# Fitting a nanobody to a Marinomonas DUF2789 protein

The surface this nanobody covered was mostly helical: a hydrophobic patch of isoleucine, valine and methionine, accompanied by lysine, glutamates, a glutamine and some accessible backbone near the N-terminus. It belonged to a DUF2789 domain-containing protein from Marinomonas. All structures and binding effects described here were computed, and none was measured in a laboratory.

Target sequence: METQVHSINALFEQLGLDGTKRGIEKFVVASAPIPSHVNLWDAPIWTEAQATALKQMKADDADWSEVVDQLDVMLRA

Starting nanobody: QVKLEESGGGLVQAGGSLRLSCAASGRTDDILLMGWFRQTPGKERELVAAILWESGFTHYADSVKGRFTISRDNAKSTVYLQMNSLKPEDTAVYYCAAISIYSPGFYWGPGTQVTVSS

The two are predicted to dock like this:
């Protein structure tokens, strides 16, 4: 495994979701848009475990924070 | 890794049109999303339009809906932004952006200035 960098593929796998290109796109199409004033992890599309993981990644890990921001962009579209 | 190069910016009168292009090179097979952000001095970059590479699903900021159209040419790894009915408030540096499935961050182009005169 080449995990030299944190990636959106790795984020989806951490959340127990399909981290393939098609899997990510299906999830985004089914889930977007999240309201502009709602935190990513507060949106009603996550399990409690997923929401907790996203919040912790954003707050605690600078490398994950950028990937979480990428997901935020895709889901607010 | 992906390199992005924008073109098509410039000066235009209000009500006019411009078309921006952004060509991606490098590991373009891994691109998940491309899009355009814009930035005025003293403000953060804001999303203008984005397209999911596989599905073609598009999103637009409310301020540009009905005026701007994003499109892609997968064979050339290129995204376009057709900007119609331009307003002075559209004046900004426009940045092409890409999200790759395996990268830790956004890829950014160097930016292209769009100026809309009244």
């Amino acid at each position: 495994m080449e995990t030299q960098v944190h990636s959106i593929n790795a984020l989806f796998e951490q959340l127990g979701l399909d981290g393939t290109k098609r899997g990510i796109e299906k999830f985004v199409v089914a889930s977007a848009p999240i309201p502009s004033h709602v935190n990513l992890w507060d949106a009603p599309i996550w399990t409690e475990a997923q929401a907790t993981a996203l919040k912790q990644m954003k707050a605690d890990d600078a490398d994950w924070s950028e990937v979480v921001d990428q997901l935020d962009v895709m889901l607010r579209a | 890794q992906v390199k992005l190069e924008e073109s098509g910016g410039g000066l235009v009168q209000a009500g006019g049109s411009l078309r921006l292009s952004c060509a991606a090179s490098g590991r373009t097979d891994d691109i998940l999303l491309m899009g355009w952000f814009r930035q005025t001095p003293g403000k953060e970059r804001e999303l203008v339009a984005a397209i999911l590479w596989e599905s073609g699903f598009t999103h637009y900021a409310d301020s540009v809906k009905g005026r701007f159209t994003i499109s892609r040419d997968n064979a050339k790894s290129t995204v376009y932004l057709q900007m119609n009915s331009l307003k002075p408030e559209d004046t900004a540096v426009y940045y092409c952006a890409a999200i790759s499935i395996y990268s830790p961050g956004f890829y950014w182009g160097p930016g292209t200035q769009v100026t809309v005169s009244s």

Residues are numbered sequentially along each chain, without an antibody numbering scheme. In the starting model, all three of the nanobody's binding loops took part. CDR1 met target Lys21, Ile24 and Met74, while CDR2 reached target Lys21, Glu25, Val28 and Ala77. CDR3 ran from a backbone pairing with target Ile8 and Asn9 across to the target helix bearing Glu66 and Gln70. The binder's framework residues Phe37 and Leu47 rested against target Val73.

Each mutant was made from, and compared with, the best design so far, called the reference. Mutations always refer to the binder.

1. D29Y, L32R and G105D were worth a look, because together they impaired predicted binding. Binder Leu32 had nestled against target Lys21, Ile24 and Met74, while binder Asp29 and Gly105 had made backbone hydrogen bonds. The mutant could not be placed reliably, so its contacts were unknown. Arginine plausibly suited neither the hydrophobic patch nor the nearby lysine.

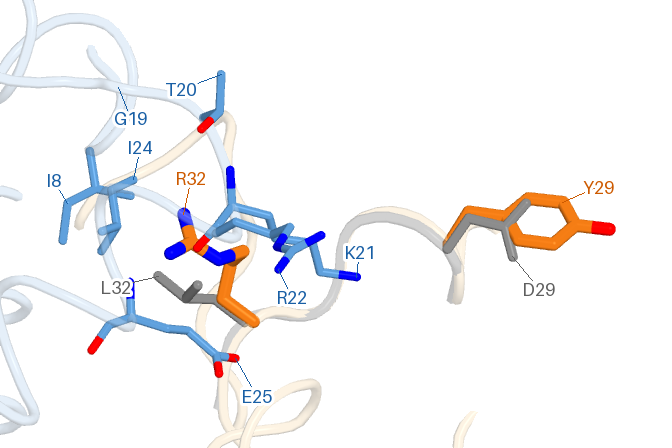
L32R and D29Y laid onto the reference pose near target Ile8, Lys21 and Ile24, with old side chains gray, new ones orange and target residues blue. Only one of the repeated predictions is pictured each time, with dashes for its possible hydrogen bonds; the discussion ignores those that don't recur across predictions.

2. For the binder carrying I99H and S103L, both in CDR3, predicted association was disfavored relative to the reference. Binder Ile99 had leaned on target Gln70 and Met74, whereas Ser103 had only grazed the surface. No dependable pose emerged. A polar histidine may have been a poor partner for methionine, though the added bulk at 103 could also have mattered.

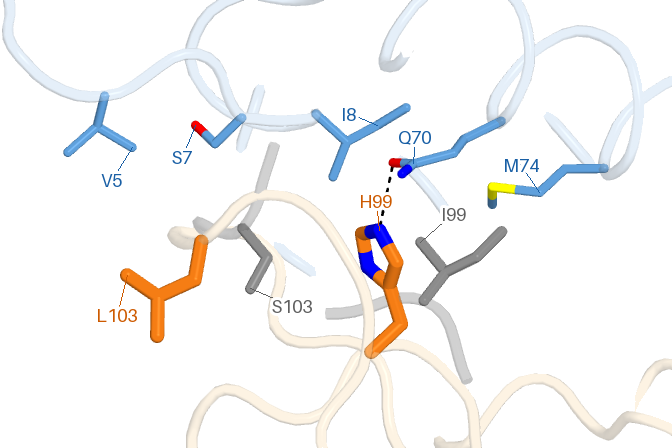
I99H and S103L near target Ile8, Gln70 and Met74.

3. Introducing F57W in CDR2 and S103V in CDR3 left predicted binding about as it was. The tryptophan reached target Val29 and Ala32, where phenylalanine had made little contact, and the valine's backbone hydrogen-bonded to target Gln70. However, binder Phe106 lost its backbone bond to target Glu66. Gains and losses may have cancelled, and neither mutation was kept.

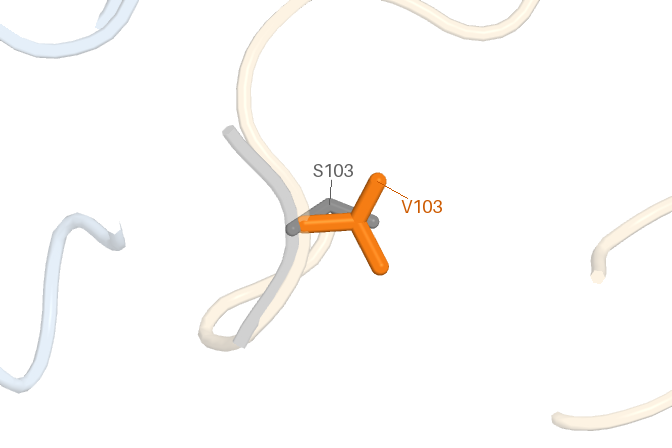
S103V, with no target residue close enough to be drawn.

4. The next changes were L52F, S55D, S103Y and F106G, and the computed verdict was strongly destabilizing for binding. Binder Leu52 had contacted target Val28, Ser55 had hydrogen-bonded to target Glu25, and Phe106 had lain along target Glu66, Gln70 and Val73. Without a trustworthy pose the cause was uncertain, but placing an acid beside a glutamate and deleting an aromatic ring were both likely costs.

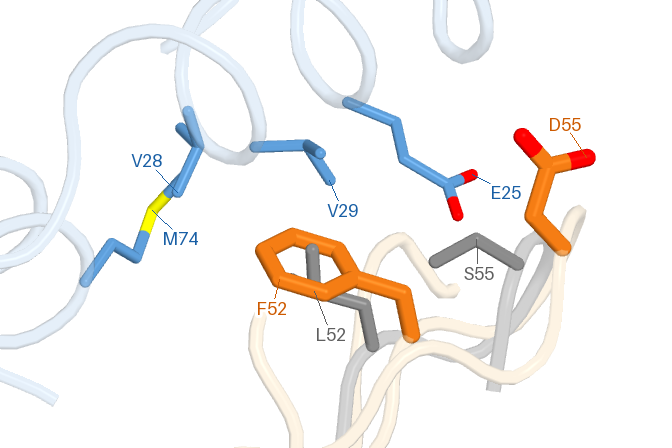
L52F and S55D near target Glu25, Val28 and Met74.

5. With L32I, I101L and F106Y, the modelled complex seemed about as tightly bound. Binder Ile32 kept leucine's partners and added target Glu25. Binder Leu101 retained the backbone bond to target Asn9 but lost the one to Ile8, and packing at binder position 106 narrowed to target Gln70. These conservative swaps appeared to be tolerated, but the reference stayed unchanged.

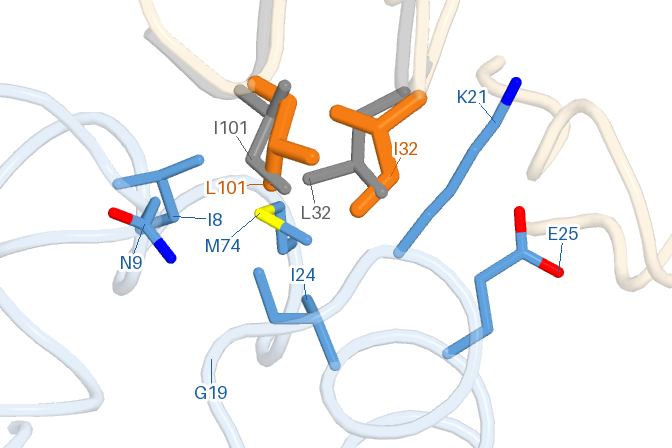
I101L and L32I near target Asn9, Lys21, Ile24 and Met74.

6. I99G and P104F merited a look, because the pair impaired predicted binding. Glycine removed the side chain that had met target Gln70 and Met74, while phenylalanine replaced a proline that had skimmed target His6, Glu66, Val67 and Gln70. The mutant's position was unresolved. Both changes could have made CDR3 floppier, on top of the lost packing.

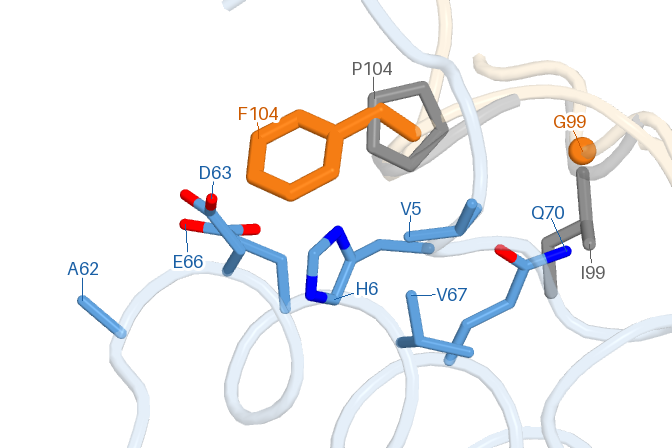
P104F and I99G near target His6, Glu66, Val67 and Gln70.

7. For the binder carrying L33Q, I99L and I101S, computed association was less favorable than for the reference. Binder Leu33 and Ile99 had both touched target Met74, and Ile101 had sat among target Ile8, Asn9, Thr20, Lys21 and Ile24. No reliable pose was found, but making two hydrophobic contact residues polar probably removed useful burial.

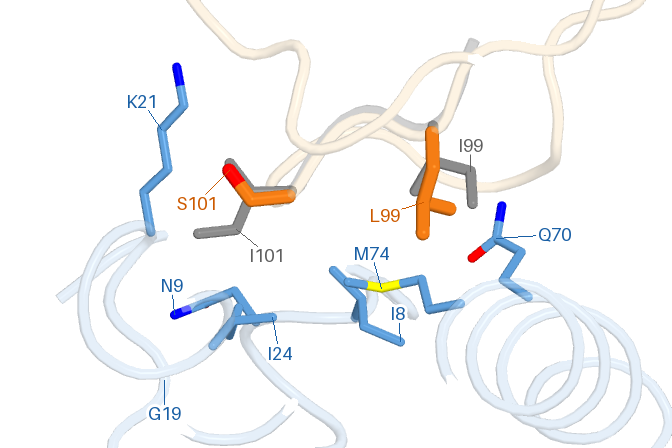
I101S and I99L near target Ile8, Ile24, Gln70 and Met74.

8. Putting D29S in CDR1 and I101V in CDR3 strengthened predicted binding. Binder Ser29 preserved the backbone bond to target Lys21. The smaller Val101 kept its backbone pairing with target Asn9 and its packing against target Lys21, but shed its other contacts. Elsewhere, binder Leu52 gained target Met74, while binder Ile31, Leu32 and Glu54 lost interactions with target Lys21. These contacts did not readily explain the gain. This mutant became the reference.

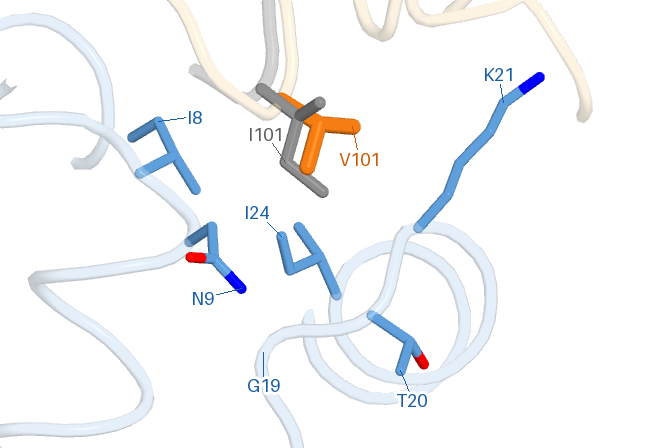
I101V near target Ile8, Asn9, Lys21 and Ile24.

9. For F57S, S103A and F106Y, the computed verdict was stabilizing for binding. Binder Phe57 had lacked a steady partner, and serine only brushed target Ala77. Binder Ala103 stayed loosely beside target His6 and Ser7, while Tyr106 rested on target Gln70 without the earlier backbone bond to target Glu66. Removing an idle hydrophobic ring may have helped, though no new contact accounted for the result. All three mutations were carried forward.

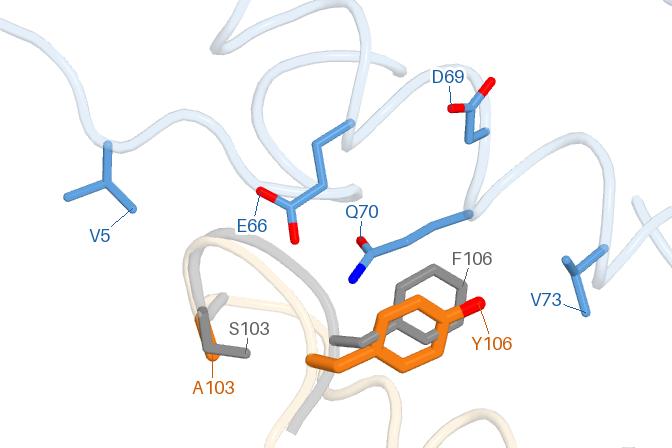
F106Y and S103A near target Glu66, Gln70 and Val73.

10. With L52G, V101F and A103P, the modelled complex seemed far more loosely bound. The nanobody adopted a different pose. Glycine gave up leucine's packing against target Val28, Met74 and Ala77, and binder Phe101 touched target Ile8, Asn9 and Ile24 without valine's backbone bond. A cavity at one anchor and crowding at another may have driven the shift.

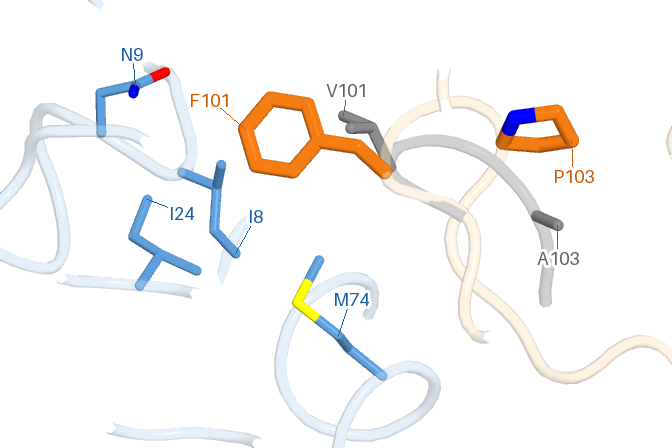
V101F and A103P, with the old binder laid onto the new pose, near target Ile8, Asn9, Ile24 and Met74.

11. S29R, D30R, V101F and A103R deserved a look, because they severely impaired predicted binding. Binder Phe101 touched more of the target than valine had, yet again lost the backbone pairing with target Asn9. Binder position 29 also lost its bond to target Lys21, and the two CDR1 arginines may have been repelled by that lysine. Broader packing apparently could not compensate.

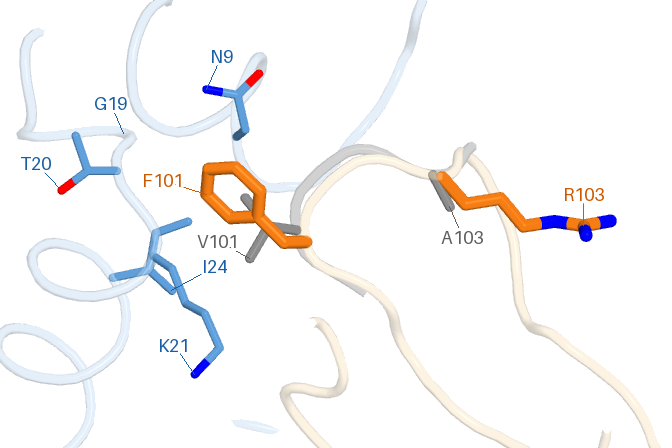
V101F and A103R near target Asn9, Lys21 and Ile24.

12. For the binder carrying I31M, V101A, G105P and Y106D, predicted association was disfavored. Binder Ala101 kept valine's contacts, and Met31 remained peripheral. Proline added packing at 105 but lost the backbone bond to target Gln70, while binder Asp106 had no stable contact, perhaps because target Glu66 and Asp69 made that area acidic. Binder Tyr102 gained target Thr20 and Lys21, but binder Leu47 left target Val73.

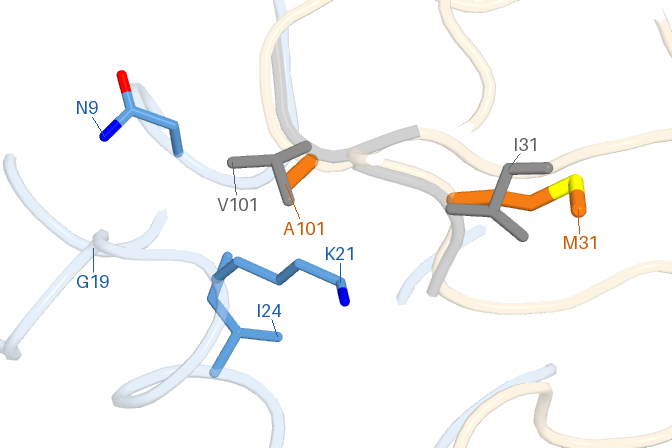
V101A and I31M near target Asn9, Lys21 and Ile24.

13. Introducing L52S, I99V and P104H weakened predicted binding. Binder His104 formed new hydrogen bonds to target Glu66 and the backbone of target His6. Meanwhile, binder Ser52 hardly reached the patch that leucine had covered, and Val99 kept target Gln70 but lost Met74. The new polar bonds seemingly did not repay the thinner hydrophobic cover around that methionine.

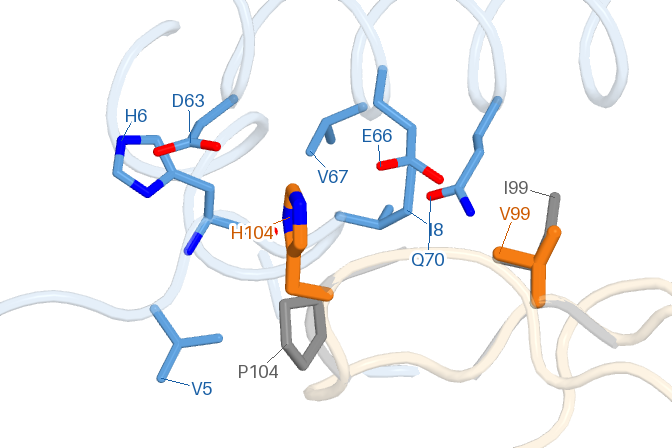
P104H and I99V near target His6, Asp63, Glu66 and Gln70.

14. The changes here were E54N, S55A, P104S and G105S, and the computed verdict was stabilizing for binding. Binder Glu54 had held its negative charge close to target Glu25, and asparagine replaced that likely repulsion with a hydrogen bond. The other new residues made only light contact. Binder position 105 lost its backbone bond to target Gln70, but Tyr106 gained packing and a backbone bond with target Glu66. Charge relief was an appealing explanation, although it was never tested alone. All four mutations entered the reference.

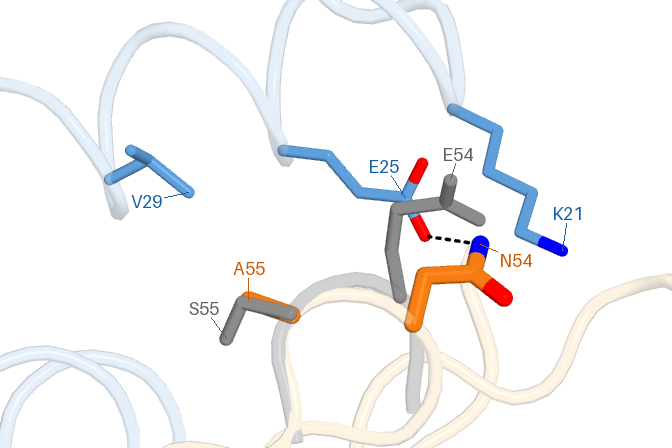
E54N and S55A near target Lys21, Glu25 and Val29.

15. With L32H and Y106D, the modelled complex seemed much more loosely bound. Binder Leu32 had been tucked among target Ile8, Ile24, Glu25 and Met74, and Tyr106 had lain against target Glu66 and Gln70. The mutant had no convincing placement. A polar ring in the hydrophobic patch and a carboxylate facing an acidic helix were both plausible causes.

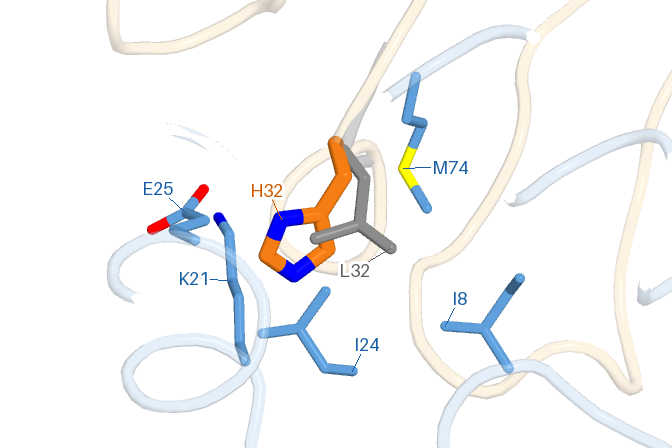
L32H laid onto the reference pose near target Ile8, Ile24, Glu25 and Met74.

16. L33I, N54K, T58D and Y106S were worth examining, because they sharply impaired predicted binding. Contacts at binder positions 33 and 58 were unchanged. Binder Lys54 lost the hydrogen bond to target Glu25 despite its complementary charge, and Ser106 traded ring packing for a hydrogen bond to target Gln70. Binder Leu32, Leu47 and Leu52 also lost contacts, suggesting a wider loosening.

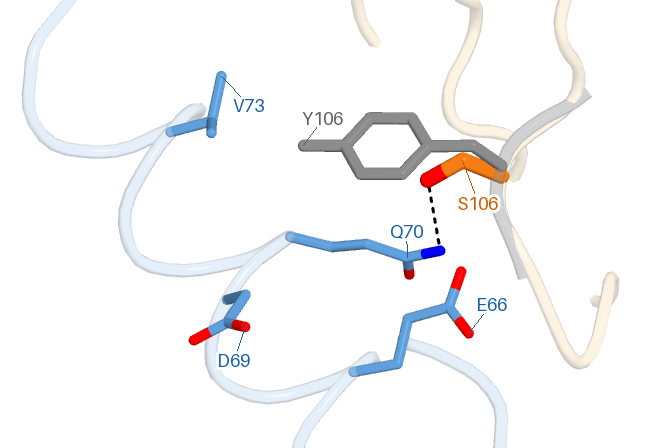
Y106S near target Glu66, Asp69, Gln70 and Val73.

17. For the binder carrying S57F, A103S and S104P, computed association was less favorable than for the reference. All three mutations restored starting residues. Binder Phe57 now lay against target Val29 and Ala77, while positions 103 and 104 still only skimmed the area around target His6. The contacts did not explain the decline, but it suggested that at least one of the undone changes had been useful.

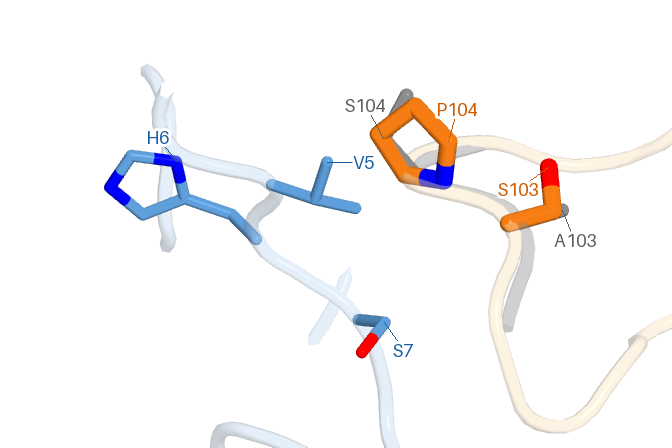
A103S and S104P near target Val5, His6 and Ser7.

18. Introducing N54D, S100F, S105V and Y106P greatly weakened predicted binding. Binder Asp54 formed a salt bridge with target Lys21, but exchanged the hydrogen bond to target Glu25 for a close like charge. Binder Pro106, lacking a backbone NH, lost its bond to target Glu66, although Val105 packed there. Binder Phe100 stayed marginal. Despite some gains elsewhere, binder Leu47 and Leu52 slipped off target Val73 and Met74, which may have added to the cost.

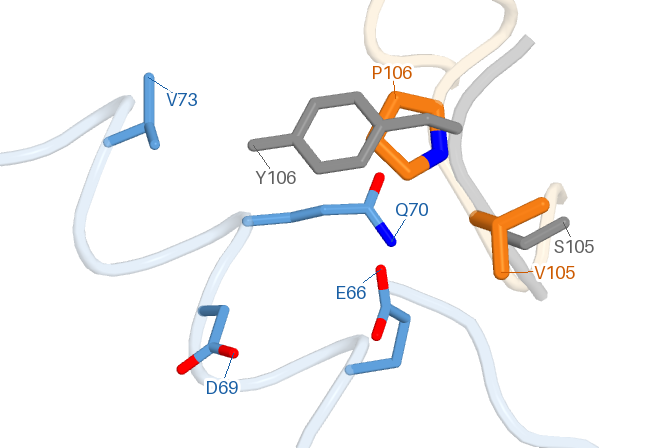
Y106P and S105V near target Glu66, Asp69, Gln70 and Val73.

The best design overall was mutant 14, predicted to bind far better than the start and modelled with a confident interface. It carried D29S, E54N, S55A, F57S, I101V, S103A, P104S, G105S and F106Y.

Final nanobody: QVKLEESGGGLVQAGGSLRLSCAASGRTSDILLMGWFRQTPGKERELVAAILWNAGSTHYADSVKGRFTISRDNAKSTVYLQMNSLKPEDTAVYYCAAISVYASSYYWGPGTQVTVSS

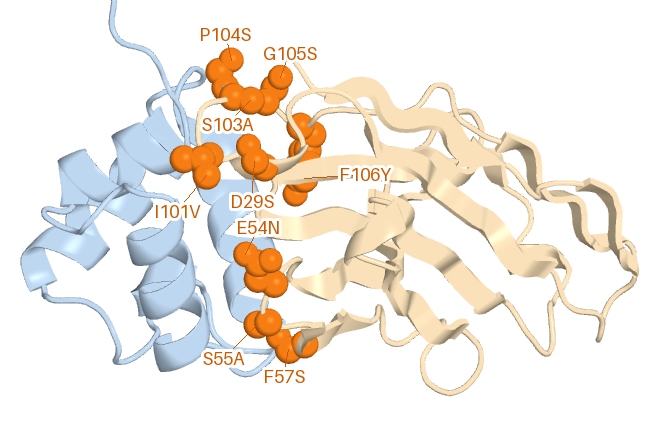
The final complex, with the target pale blue, the binder pale orange and side chains that differ from the start as orange spheres.

What did this target want from a binder? Every mutant combined several changes, so preferences at single positions remained inferences. The predictions favored aliphatic cover around target Met74, supplied by binder Leu32, Leu33, Leu52 and Ile99, with binder Leu47 against target Val73. Isoleucine was tolerated at 32, but mutants that put polar residues or glycine in this cluster all fared worse.

Around that core, the predictions favored a modest aliphatic residue at binder position 101, with valine in the best design, preserving the backbone pairing with target Asn9. They also favored phenylalanine or tyrosine at 106 against target Glu66 and Gln70, and neutral asparagine at 54 facing target Glu25. Small, uncharged residues suited binder position 29, whose backbone held target Lys21, and the lightly engaged positions 55, 57 and 103 to 105.

The choices to avoid, by these predictions, were phenylalanine at 101, either charge at 54, arginines near target Lys21 and loss of the ring at 106. Extra contacts at the rim did not rescue designs that gave up the hydrophobic core or the backbone pairing with target Asn9.